The target was ribosome-binding factor A.

Target sequence: MKHADLSQRQLRVGEQVRHALAHMLQRGILLDDALKDVVFSVSEVRMSPDLKIATCFVSFLNTVDDISRATLIKVLNKHSRFIRGEISSSLRQMKYMPELRFRLDNSFDNFSKIDALLRLPEVARDLHHHKPED

Starting minibinder sequence: MSEKEISSLIFILRILFKTLTYIYKELMKEAEEKYADKGEDFEYHKISKFLRNIYKNMLKFIAEQLEELIEIKRKLQ

Every structure and every change in binding described here was predicted by calculation, not measured.

## Candidate 1

The binder edits D to H at position 37 and K to M at position 56 were together disfavored by the calculation, relative to the starting baseline. On the binder's first helix, D37 had hydrogen-bonded to target H19 and H23, whereas H37 rested against H19 and bonded to target Q26. On the second helix, M56 kept lysine's contacts with target S107 and F108, so suspicion fell more on position 37.

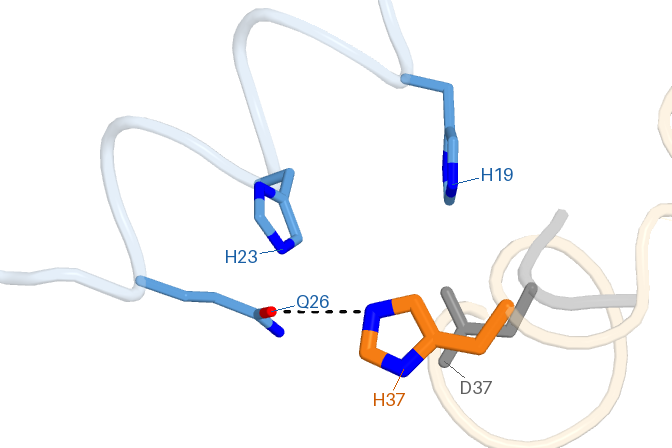
D to H at position 37, with the old side chain gray, the new one orange and target H19, H23 and Q26 blue. Dashes in these pictures mark polar contacts in a single prediction; the text counts only contacts that most of the models share.

## Candidate 2

F to R at position 42 with R to M at position 52 was strongly disfavored. In the baseline's second helix, F42 lay against target Q8, L11 and R12, while R52 touched target F108 and hydrogen-bonded to the backbone of S43. An arginine near target R12 may have been repelled, but the binder could not be placed reliably, leaving its new contacts unknown.

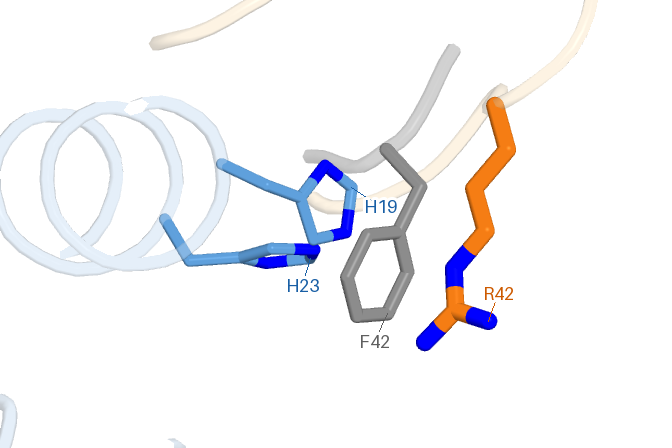
F to R at position 42, with the old binder overlaid on the new pose and target H19 and H23 drawn.

## Candidate 3

The calculation disfavored S to K at position 7 combined with E to W at position 32, both in the first helix. K7 touched target D126 without serine's hydrogen bond. E32 had formed a salt bridge with target R18; W32 instead met target V39 and L61, and the binder shifted. The hydrophobic contact apparently did not repay the lost polar interactions.

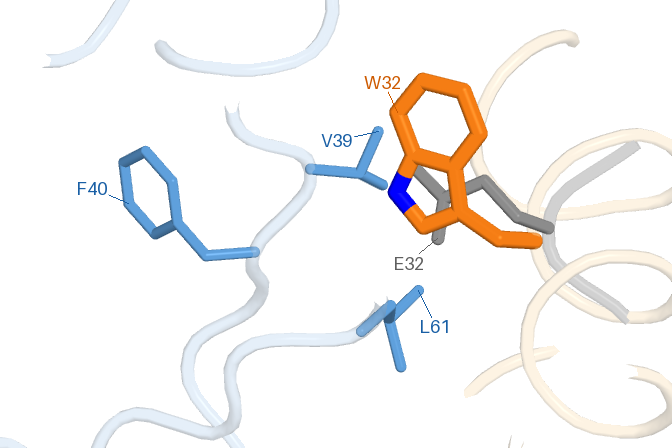
E to W at position 32 near target V39, F40 and L61, with the old binder overlaid on the new pose.

## Candidate 4

The first helix received R to Y at position 14, T to I at position 19, A to K at position 36 and D to G at position 37, a heavily disfavored combination. Y14 retained target L118 and L127 and added hydrogen bonds to K131 and D134, while binder position 19 stayed out of contact. Positions 36 and 37, however, let go of target H19 and H23, which was a plausible source of the penalty.

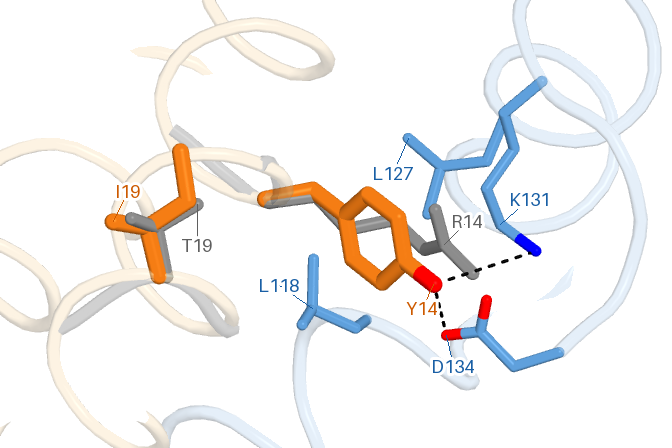
R to Y at position 14 and T to I at position 19, with target L118, L127, K131 and D134 and the old binder overlaid on the new pose.

## Candidate 5

Y to M at position 24 left predicted binding about the same. The first-helix tyrosine had leaned on target F108, and methionine found no lasting partner. This aromatic contact seemed dispensable, perhaps because the second helix also covered F108.

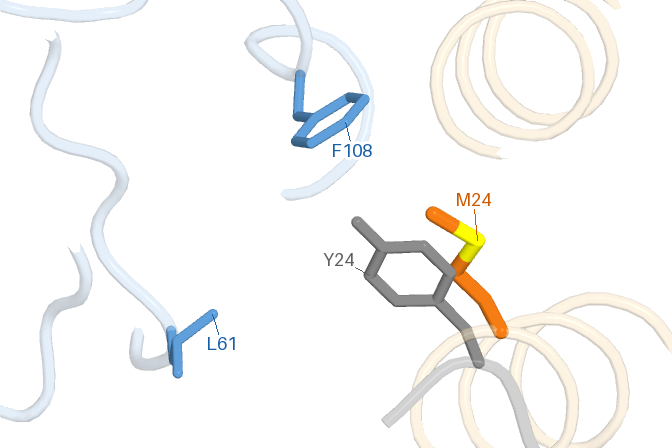
Y to M at position 24, with target L61 and F108.

## Candidate 6

The calculation was indifferent to S to W at position 8. Serine's hydrogen bond from the first helix to target H130 disappeared, and the large ring made no stable contact. Either that bond mattered little, or a new salt bridge from binder K4 to target E133 compensated.

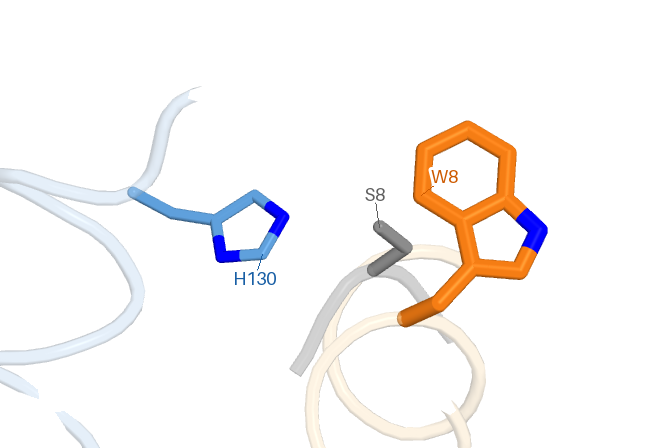
S to W at position 8, with target H130.

## Candidate 7

R to K at position 14, E to K at position 26, D to E at position 37 and D to Y at position 41 were disfavored as a set. K14 kept target L118 but lost L127, and binder position 26 remained out of contact. The longer E37 hydrogen-bonded to target H23 but no longer to H19. On the second helix, Y41 touched target E15 and Q16 and removed a negative charge beside E15, a likely benefit that the losses may have outweighed.

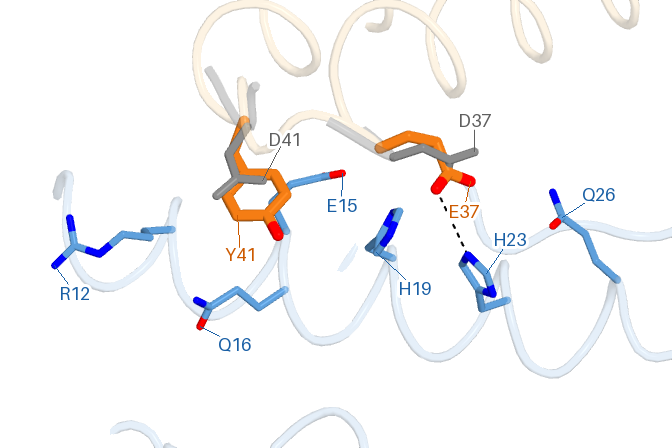
D to Y at position 41 and D to E at position 37, with target R12, E15, Q16, H19, H23 and Q26.

## Candidate 8

F to H at position 11 was neither favored nor disfavored. The smaller, more polar ring on the first helix still reached target L127 and H130, though not P132. This suggested that the site did not require phenylalanine's full hydrophobic surface.

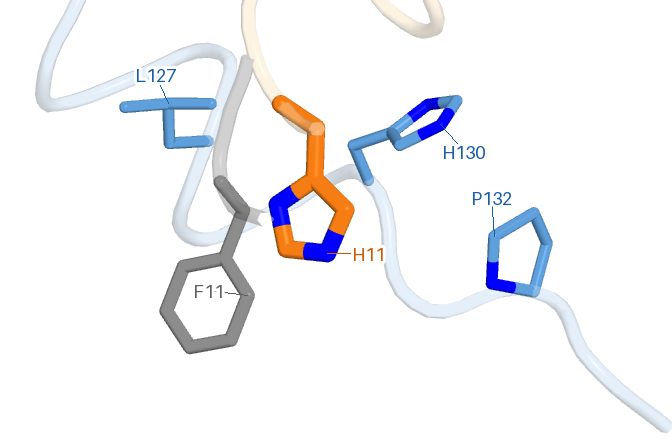
F to H at position 11, with target L127, H130 and P132.

## Candidate 9

Pairing S to K at position 7 with F to G at position 42 was disfavored by the calculation. K7 made a salt bridge with target D126, but G42 gave up the packing against target Q8, L11 and R12 and only grazed E15. Glycine, which lacks a side chain and tends to destabilize helices, was the likelier cause.

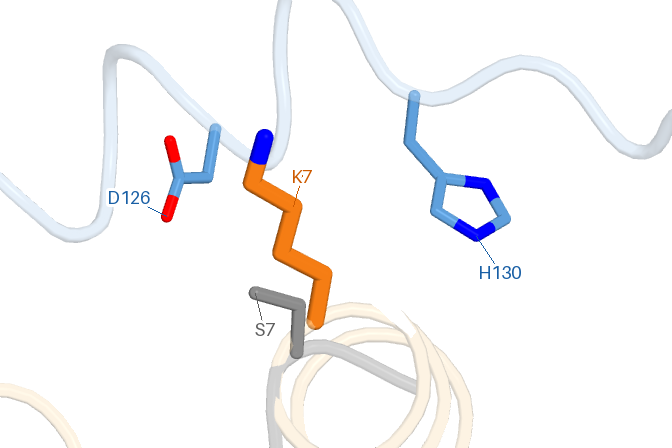
S to K at position 7, with target D126 and H130.

## Candidate 10

The second helix took R to S at position 52, Y to F at position 55, L to A at position 59 and E to I at position 67, and the result was strongly disfavored. No dependable model of the complex emerged. In the baseline, R52, Y55 and L59 all touched target F108, L59 also reached F111 and I114, and E67 paired with target K113. Shrinking side chains over this hydrophobic patch while removing a salt bridge probably cost too much, though no single edit could be blamed.

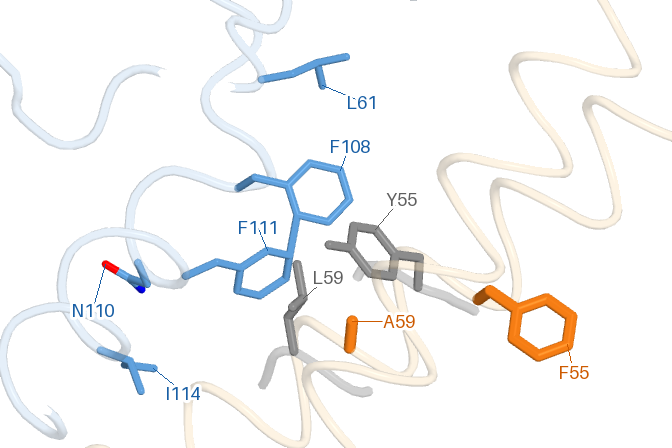
L to A at position 59 and Y to F at position 55, with target L61, F108, N110, F111 and I114.

## Candidate 11

K to A at position 56 was favored by the calculation and replaced the starting design as the baseline. Lysine had touched target S107 and F108, whereas alanine touched only F108, so the contacts alone did not explain the gain. A small, helix-forming residue may have fitted beside that ring more easily than a long, flexible one, consistent with methionine's appearance in a disfavored pair.

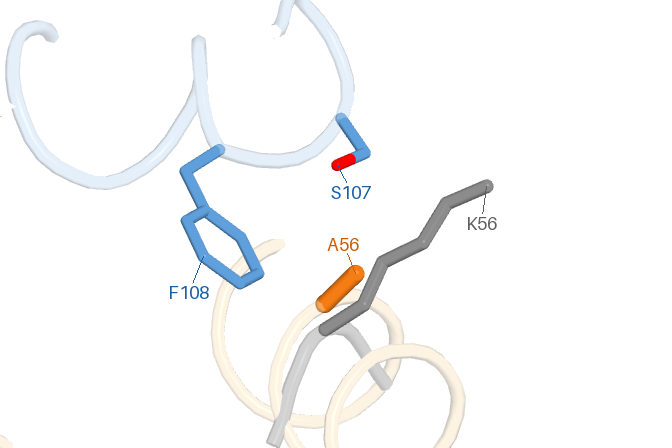
K to A at position 56, with target S107 and F108.

## Candidate 12

D to H at position 41 and F to L at position 42 were jointly favored, and both entered the baseline. H41 kept contact with target R12 and E15, added Q16 and no longer set a negative charge against E15. L42 preserved the packing on target Q8, L11 and R12, suggesting that a ring was unnecessary there. Relief of charge repulsion was a reasonable explanation, although neither edit was tested alone.

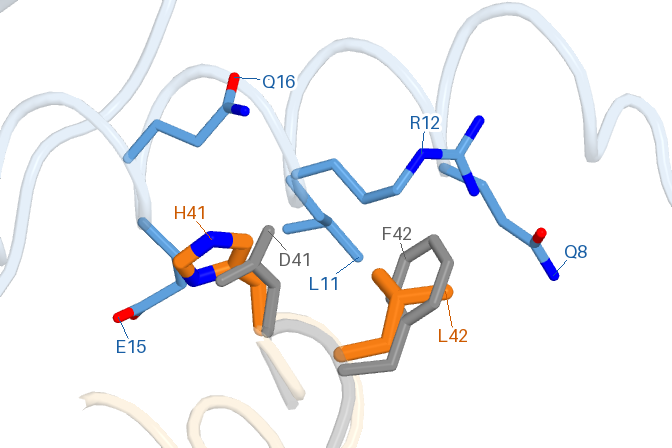
F to L at position 42 and D to H at position 41, with target Q8, L11, R12, E15 and Q16.

## Candidate 13

S to K at position 7, F to W at position 17, Y to F at position 24 and N to D at position 57 were slightly favored, and all were carried forward. K7 formed a salt bridge with target D126. On the first helix, the larger W17 kept target F111, I114 and L118 and extended to D115. F24 stayed on target F108, and D57, on the second helix, had no regular partner. The added contacts may have narrowly outweighed the loss of binder R52's hydrogen bond to target S43.

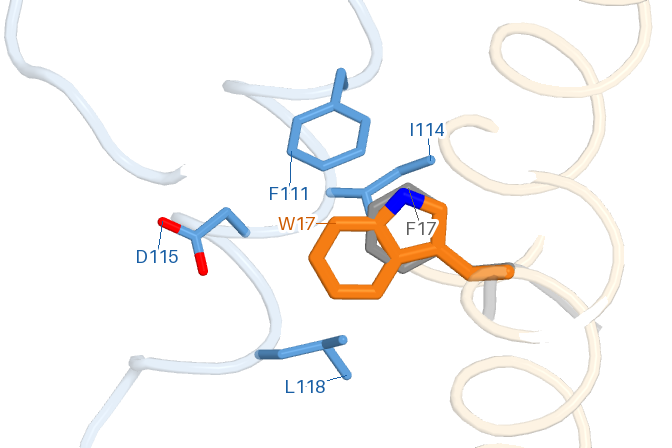
F to W at position 17, with target F111, I114, D115 and L118.

## Candidate 14

R to K at position 14, W to F at position 17, K to I at position 25 and H to F at position 41 came out about level with the baseline, which was retained. K14 held both target L118 and L127 this time, F17 lost target D115, and I25 dropped a marginal contact with target L61. F41 kept target E15 and Q16 while exchanging R12 for H19. These effects may have been small or may have cancelled.

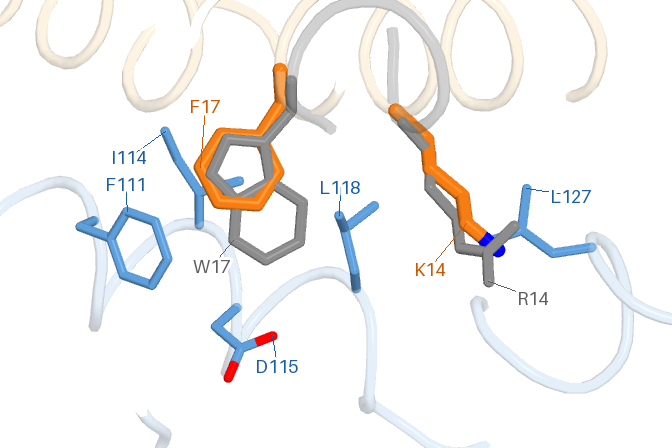
W to F at position 17 and R to K at position 14, with target F111, I114, D115, L118 and L127.

## What the predictions favored

Candidate 13 was the best design overall, with predicted binding far better than that of the start. It carried K7, W17, F24, H41, L42, A56 and D57.

Final sequence: MSEKEIKSLIFILRILWKTLTYIFKELMKEAEEKYADKGEHLEYHKISKFLRNIYADMLKFIAEQLEELIEIKRKLQ

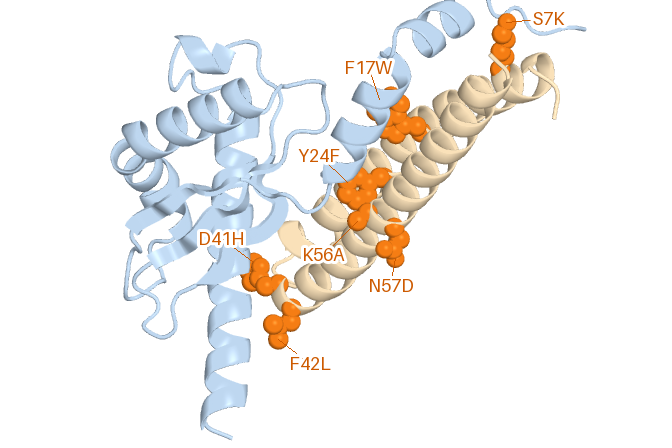
The final complex, with the target pale blue, the binder pale orange and side chains that differ from the start as orange spheres.

The predictions favored a binder that covered target F108, F111, I114, L117 and L118 with hydrophobic side chains, here W17, Y55, L59, I62, L66 and I70. Alanine at binder position 56, beside target F108, was the only gain traced to a single edit. Against the target helix running through Q8 to Q16, the preferred designs had a nonacidic residue at position 41 and a sizable hydrophobic one at position 42.

Around this packing, the best design offered polar partners: binder D37 for target H19 and H23, and binder E32, R52, E67 and R74 for target R18, E44, K113 and E122, respectively. Binder K7 and K73 both paired with target D126. Binder positions 8, 11 and 24 tolerated the edits tried.

The calculation argued against glycine or arginine at position 42, replacing E32 or D37, and stripping back R52, L59 and E67. Each of those cautions came from combined edits, so none was established for one residue alone.